# Nanobody side chains at the surface of a ribbon-helix-helix domain-containing protein

The target was a ribbon-helix-helix domain-containing protein.

Target sequence: MCEVFVRQDPRRYEPVTRKLRLNGQSTSIRLEQAFWDILDEIAISEGQTTPGFLSTLQSEVLELEGEPVNFTSLLRCACLVQLELRGRGGQDFRDAARQVAQAA

Starting nanobody: EVQLVESGGGLVQPGGSLRLSCAASGFFSVFSLLSWVRQAPGKGLEWIGRIIGYDDTAYNPSLQSLVTISRDNSKNTLYLQMNSLRAEDTATYYCARSHLILGGGEYWGQGTTVTVSS

In silico complex, binder last:
């Protein structure tokens, strides 16, 4: 059992730096290859380039948080949420409705 | 700053149809969650449904056959199509935005009123 997981392709957890233009600015992002694979898949499913998808997400961060966050940490969390969405089918709507009822 | 403005409400006869719009400012990724909620006079809030991204919808089971939520990808606009309207569908209708990853809270519109009456 443990040997199976240890024998994964080591390149999956190798850090890879991409230099990207996000919202008109040059940015360097370092993520493990497995995360880049997921981000690329998200972008393809949305009909966007990876820099385009990341630019949209960066714009949401600035709009909703009002200040910079650790973008690399956010991207890892986005990958986890994407995997959860694949398995869940969107069961959080009841909780969202309660939050909507209490807001204002 | 995120702002949400509902429109398309008004007086409609029973059996009619109506499409409400929610114009949103800002940027929306696949992780944006957009919802419709209504409040009939003198009653609590009732969740209608939500959309994540462009096409991942879920609905209140009691309303599922009467409503459709959609989004125009080229515009920051959320829609609620309602069919076969009844007097009990008279309510103020709100759109709301939250985010699956970011914890910046929820944003609400001011609502649009729908009255179903002869």
């Amino acid at each position: 059992m443990c040997e199976v997981f240890v024998r994964q392709d080591p390149r999956r957890y190798e850090p890879v730096t991409r230099k990207l233009r996000l919202n008109g600015q040059s940015t360097s992002i370092r993520l493990e290859q497995a995360f880049w694979d997921i981000l690329d898949e998200i972008a393809i499913s949305e009909g966007q380039t990876t820099p385009g998808f990341l630019s949209t997400l960066q714009s949401e961060v600035l709009e909703l948080e009002g200040e910079p966050v650790n973008f690399t940490s956010l991207l890892r969390c986005a990958c986890l949420v994407q995997l959860e969405l694949r398995g869940r089918g969107g069961q959080d709507f009841r909780d969202a409705a309660r939050q909507v009822a209490q807001a204002a | 700053e995120v702002q949400l403005v509902e429109s398309g409400g008004g007086l409609v006869q029973p059996g009619g149809s109506l499409r409400l719009s929610c114009a949103a400012s800002g940027f929306f990724s696949v992780f944006s969650l957009l919802s419709w909620v209504r409040q009939a006079p003198g009653k609590g809030l009732e969740w209608i449904g939500r959309i994540i991204g462009y096409d991942d919808t879920a609905y209140n089971p009691s309303l599922q056959s009467l409503v459709t939520i959609s989004r125009d990808n080229s515009k920051n606009t959320l829609y609620l199509q309602m069919n076969s309207l009844r007097a009990e569908d008279t309510a103020t209708y709100y759109c709301a935005r939250s985010h699956l990853i970011l914890g910046g809270g929820e944003y609400w519109g001011q609502g649009t009123t729908v009255t179903v009456s002869s």

All structures and binding outcomes here were predicted, and none rests on an experimental measurement.

## CDR2 and the tip of CDR3

The first mutant, Tyr54Pro in the nanobody's CDR2 (numbered sequentially along the chain), left computed binding essentially unchanged. The tyrosine had only grazed target Glu46, and proline did the same, which suggested that the aromatic ring had been contributing little. Contacts appeared elsewhere, including framework Trp47 against target Gln102, but brought no net benefit. The starting sequence remained the working design.

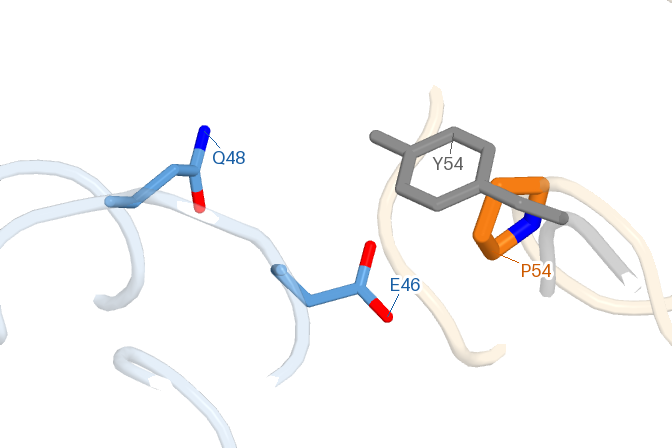
Tyr54Pro beside target Glu46 and Gln48, with the old side chain in gray, the new one in orange and target residues in blue. Each close-up shows one of several predicted models, with close polar atoms joined by dashes; a bond that most other predictions lack is treated as absent in the text.

With Leu102Ile in CDR3, the modelled interaction got stronger. Leucine had rested against target Val61, Leu64 and Leu74. Isoleucine kept Val61 and Leu64, gave up Leu74 and reached Glu60 and Glu65, so branching nearer the backbone may have settled it along that target helix. Binder Phe31 also picked up target Gln82, and binder Trp47 met target Gln102. This became the working design.

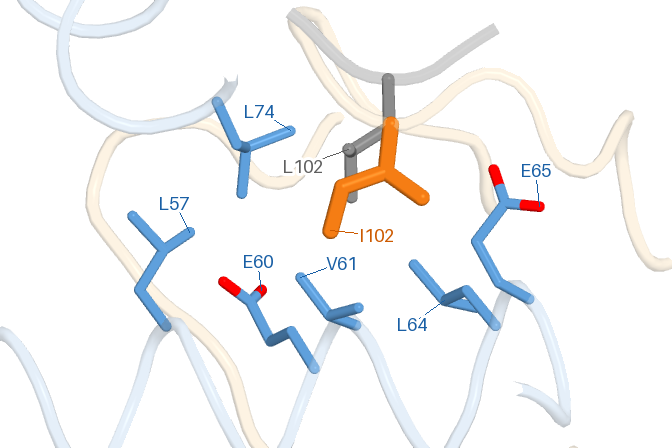
Leu102Ile among target Glu60, Val61, Leu64, Glu65 and Leu74.

Thr57Ile in CDR2 made no appreciable difference to computed binding. Neither side chain held a steady contact with the target, so the extra hydrophobic surface apparently had nothing to cover. Although binder Glu1 gained a backbone hydrogen bond to target Glu63, the mutant was not kept.

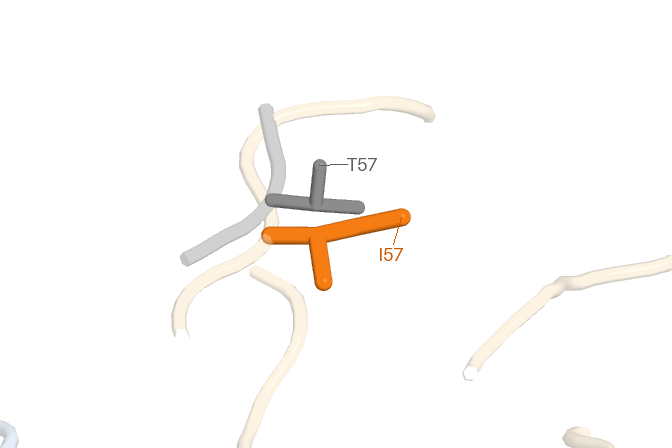
Thr57Ile, with no target residue near enough to be drawn.

Computed binding went up with Tyr54Arg/Thr57Ile/Ser98Gly/Ile102Leu. Where tyrosine had brushed target Glu46, Arg54 formed a salt bridge. Binder positions 57 and 98 had no steady target contact before or after, and the restored Leu102 lay against target Val61, Leu64 and Glu65. Elsewhere, binder Phe31 traded target Gln82 for Leu57, and binder Asp56 lost a salt bridge to target Arg94. The new charge pair was the most plausible source of the gain, though it was never tested alone. All four replacements were carried forward.

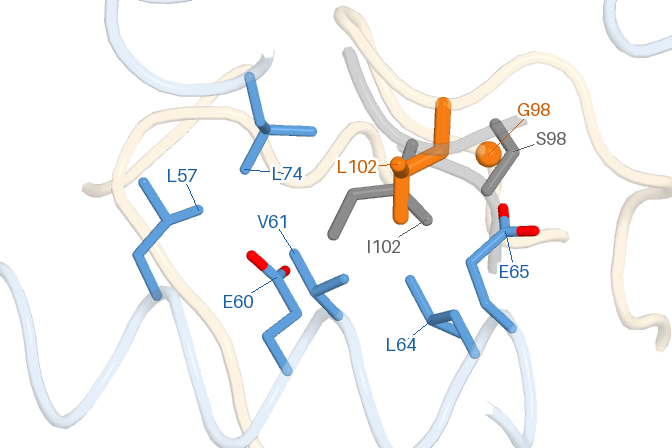
Ile102Leu and Ser98Gly with target Glu60, Val61, Leu64, Glu65 and Leu74.

## Around the target's Glu60, Glu63 and Leu64

Tyr59Phe/Arg97Tyr weakened the modelled interaction and was set aside. Binder position 59 had no steady target contact with either ring. In CDR3, Arg97 had paired with target Glu60 while leaning on target Leu64, and tyrosine preserved only the nonpolar contact. Binder Val2, Phe27 and Phe31 also lost some packing, despite new contacts farther along CDR3. Removing a positive charge beside an acidic helix was the likelier cause.

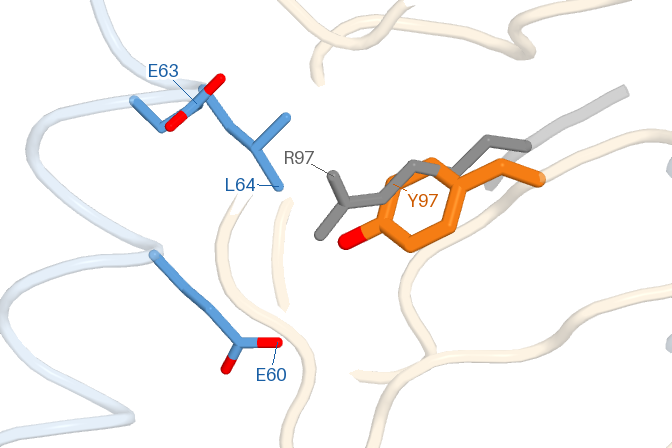
Arg97Tyr facing target Glu60, Glu63 and Leu64.

The single CDR1 replacement Ser32Tyr sent computed binding sharply down. Serine had hydrogen-bonded to target Glu60, whereas the mutant could not be placed reliably on the target, leaving its contacts unknown. Tyrosine also has a hydroxyl, but carries it at the far end of a ring for which there was probably no room. The working design kept Ser32.

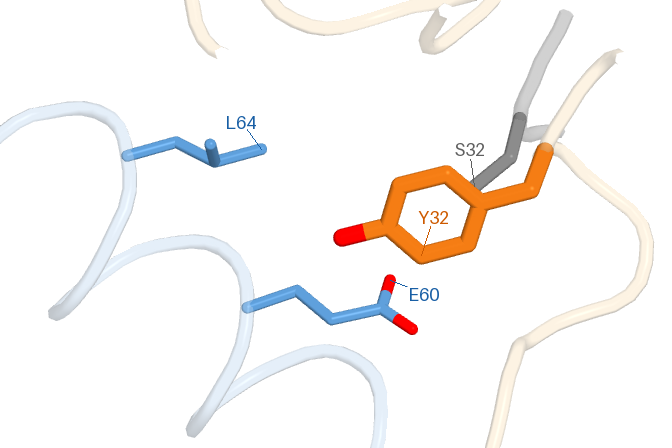
Ser32Tyr next to target Glu60 and Leu64.

For Ser32Met/Arg50Asn/Arg54Lys/Asp56Ala, the modelled interaction was also far weaker, and no dependable complex emerged. Methionine removed the hydroxyl that had bonded to target Glu60. In CDR2, lysine could in principle still pair with target Glu46, while Arg50 and Asp56 had only skimmed the target around Gly90. Given the previous mutant, I suspected position 32 most, but the four effects could not be separated. None of the replacements was kept.

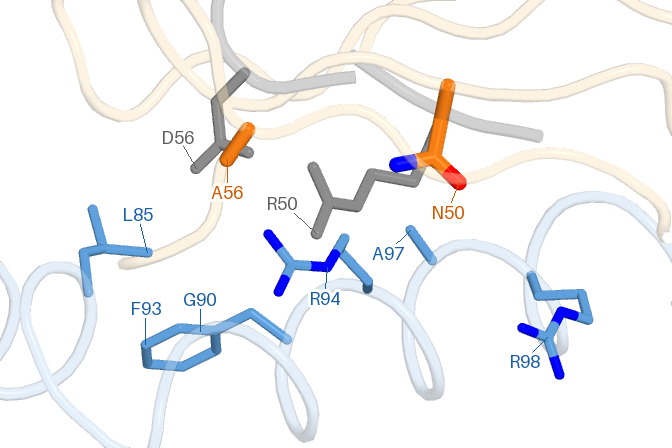
Arg50Asn and Asp56Ala near target Leu85, Gly90, Phe93 and Arg94.

Tyr59Arg/Tyr107Phe raised computed binding and became the working design. At the end of CDR3, Phe107 covered target Leu64 as tyrosine had, and Arg59 in CDR2, like its predecessor, found no steady partner. The contacts therefore did not explain the gain. A less polar ring might have suited the leucine, or added positive charge the nearby acidic surface.

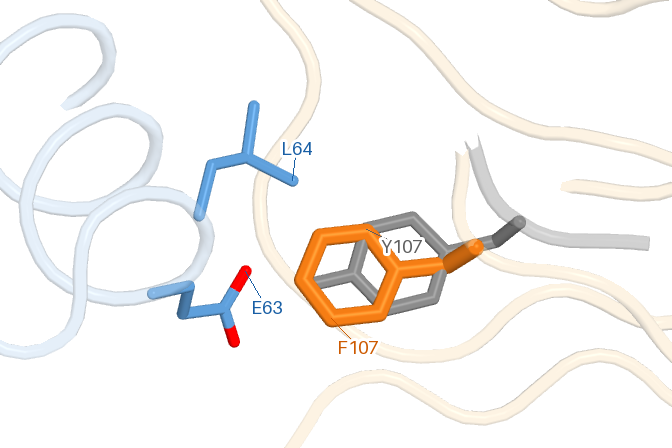
Tyr107Phe alongside target Glu63 and Leu64.

## CDR1 and the hydrophobic patch

Phe27Arg/Phe31Leu/Arg54His/His99Trp made the modelled interaction much weaker. It gave no trustworthy pose, so only the earlier contacts could be read. Binder Phe27 had lain on target Ser59 and Glu60, and Phe31 had sat in a hydrophobic patch of target Phe53, Leu57, Ala78 and Val81. Binder Arg54 had bridged to target Glu46, and His99 had hydrogen-bonded to target Glu60. Disturbing packing and polar partners in all three loops was probably too much at once, and the mutant was dropped.

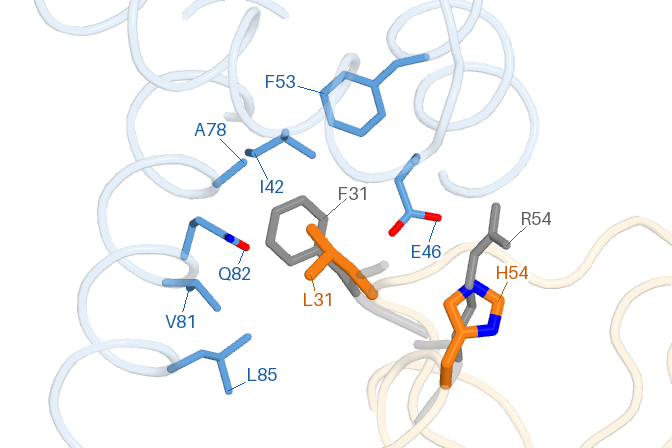
Phe31Leu and Arg54His laid onto the working design's pose, with target Glu46, Phe53, Ala78 and Val81.

Computed binding fell steeply for Phe31Leu/Ile52Trp/Arg97Ile/His99Met, again without a reliable placement. Binder Arg97 had formed salt bridges with target Glu60 and Glu63, and His99 had bonded to that same Glu60. Nonpolar replacements could offer those carboxylates neither charge nor a comparable hydrogen bond. The binder also lost its Phe31 ring and gained bulk at position 52, which had lightly touched target Leu85. Any of these could have contributed, and the working design stood.

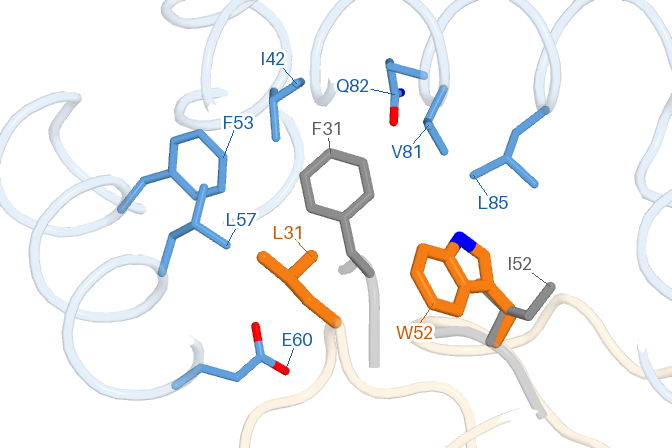
Phe31Leu and Ile52Trp superimposed on the working design's pose, with target Phe53, Leu57, Val81 and Leu85.

Phe31Leu/Leu102Tyr produced a large drop in computed binding and was discarded. Here the new contacts could be inspected. Leu31 still reached target Leu57, Ala78 and Val81 but no longer met Phe53. Tyr102 kept target Val61 and Glu65 while leaving Leu64 for Val69 and Leu74, and binder Leu100 came away from target Leu85. The leucine may have underfilled its patch while the tyrosine displaced CDR3, though neither replacement was tried alone.

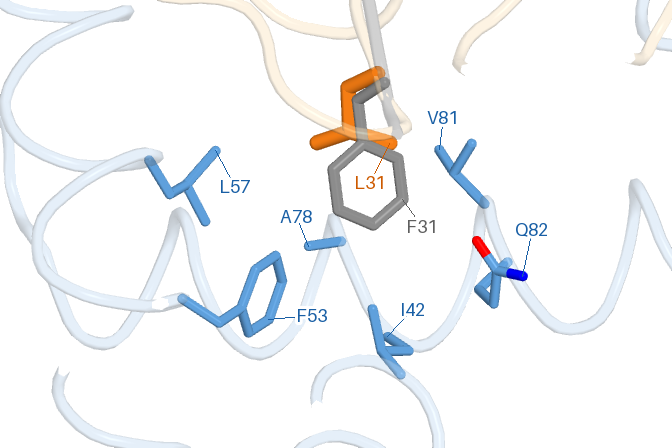
Phe31Leu amid target Phe53, Leu57, Ala78 and Val81.

## CDR3 and its neighbours along the acidic helix

Gly105Ser strengthened the modelled interaction and was carried forward. This CDR3 position made no steady target contact as either residue, and binder Arg97 actually lost its salt bridge to target Glu60, retaining the one to Glu63. The contacts offered no explanation, although serine is less flexible than glycine and might have steadied the loop.

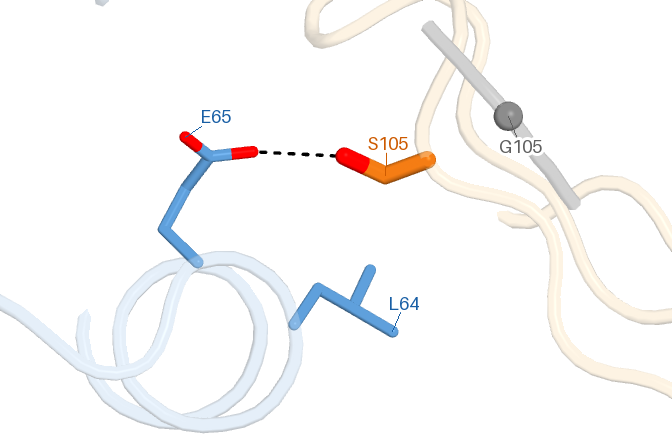
Gly105Ser in the vicinity of target Leu64 and Glu65.

After Phe28Leu/Leu102Arg, computed binding was far lower and the binding geometry uncertain. Phe28 in CDR1 had made only glancing contact with target Thr56 and Glu60, whereas Leu102 had nestled against target Val61, Leu64 and Glu65. A long, charged side chain probably suited that largely nonpolar site poorly, even with a glutamate nearby, though Phe28 could also have been supporting its own loop. Both replacements were left behind.

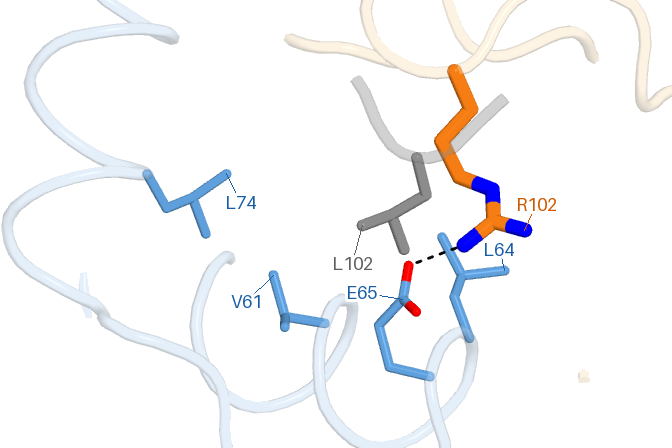
Leu102Arg with target Val61, Leu64, Glu65 and Leu74.

The modelled interaction weakened greatly with Val30Ile/His99Ile/Ile101Val/Ser105Pro, which was not retained. Much of the packing survived: Ile30 added target Ile42 to its Glu46 contact, and Val101 still met target Leu74 and Ala78. Ile99 stayed against target Glu60 and Leu64 but lacked histidine's hydrogen bond to the glutamate. Pro105, like serine, had no steady partner, and binder Leu102 slipped off target Leu64. The missing hydrogen bond and a loop constrained by proline were both reasonable suspects.

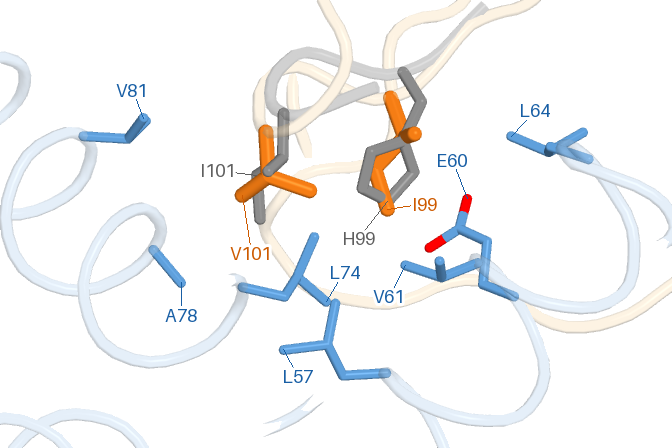
Ile101Val and His99Ile with target Glu60, Leu64, Leu74 and Ala78.

On its own, Phe107Glu lowered computed binding by a wide margin. The phenyl ring had covered target Leu64, which glutamate scarcely reached. Losing that cover, and bringing a negative charge toward an already acidic helix, probably outweighed the contacts gained by binder Leu33, Trp47 and Arg54. Phe107 stayed in the working design.

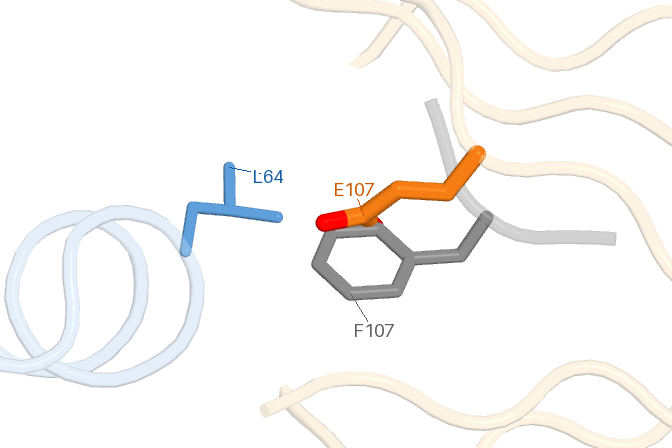
Phe107Glu opposite target Leu64.

Ser32Lys/Arg54Gly/Arg59Leu/Arg97Lys left the modelled interaction far weaker, with no credible pose, and was rejected. Lysine might have seemed a good partner for target Glu60, but like tyrosine and methionine it was much larger than Ser32. Gly54 could not bridge to target Glu46. Lys97 kept the charge but not the shape of the arginine that had engaged target Glu63 and Leu64, while Arg59 had held no steady contact. Crowding and a lost charge pair offered a plausible combined explanation.

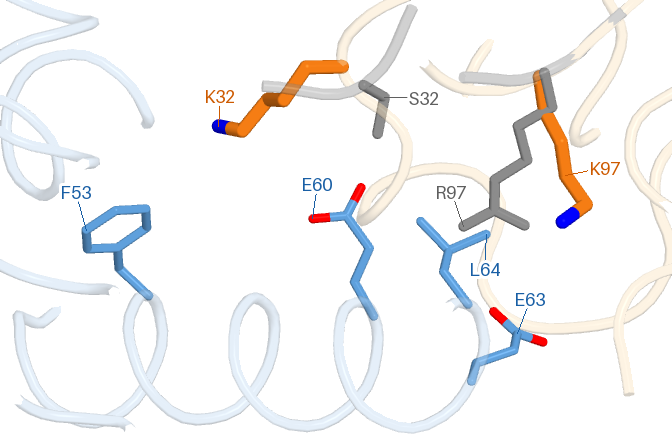
Ser32Lys and Arg97Lys placed on the working design's pose, with target Phe53, Glu60, Glu63 and Leu64.

## The interface as a whole

The best design was the one completed by Gly105Ser, and its computed binding was far stronger than that of the start. It carried Tyr54Arg/Thr57Ile/Tyr59Arg/Ser98Gly/Gly105Ser/Tyr107Phe, with position 102 back at leucine, and its interface was predicted with confidence.

Final nanobody: EVQLVESGGGLVQPGGSLRLSCAASGFFSVFSLLSWVRQAPGKGLEWIGRIIGRDDIARNPSLQSLVTISRDNSKNTLYLQMNSLRAEDTATYYCARGHLILGGSEFWGQGTTVTVSS

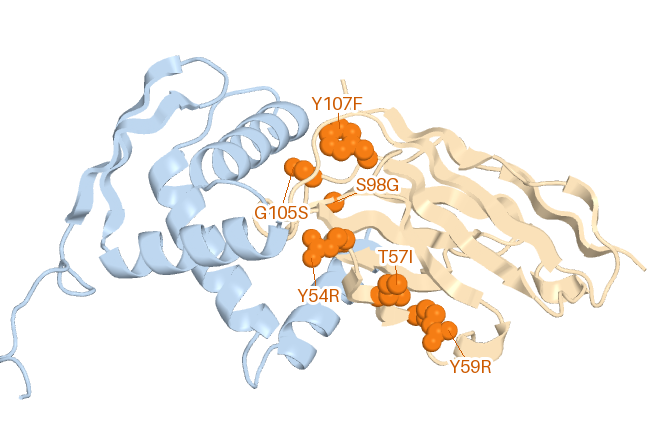
The whole final complex, with the target in pale blue, the binder in pale orange and side chains that differ from the start as orange spheres.

The predictions favored a binder that satisfied both the acidic and the hydrophobic parts of this helical surface. Target Glu60 took hydrogen bonds from binder Ser29, Ser32 and His99, while arginines at binder positions 54 and 97 paired with target Glu46 and Glu63, respectively. Binder Phe31 filled the patch around target Phe53 and Val81, with binder Leu100 and Ile101 covering adjoining nonpolar surface and Phe27 lying along the acidic helix. Target Leu64 was best served by leucine or isoleucine at binder position 102 and an aromatic ring at 107.

The clearest things to avoid, each seen in a single replacement, were a bulky residue at binder position 32 and an acid at 107. Combined mutants also argued, less directly, against shrinking Phe31, putting tyrosine or arginine at 102, and stripping the charge from Arg97 or the hydrogen-bonding group from His99.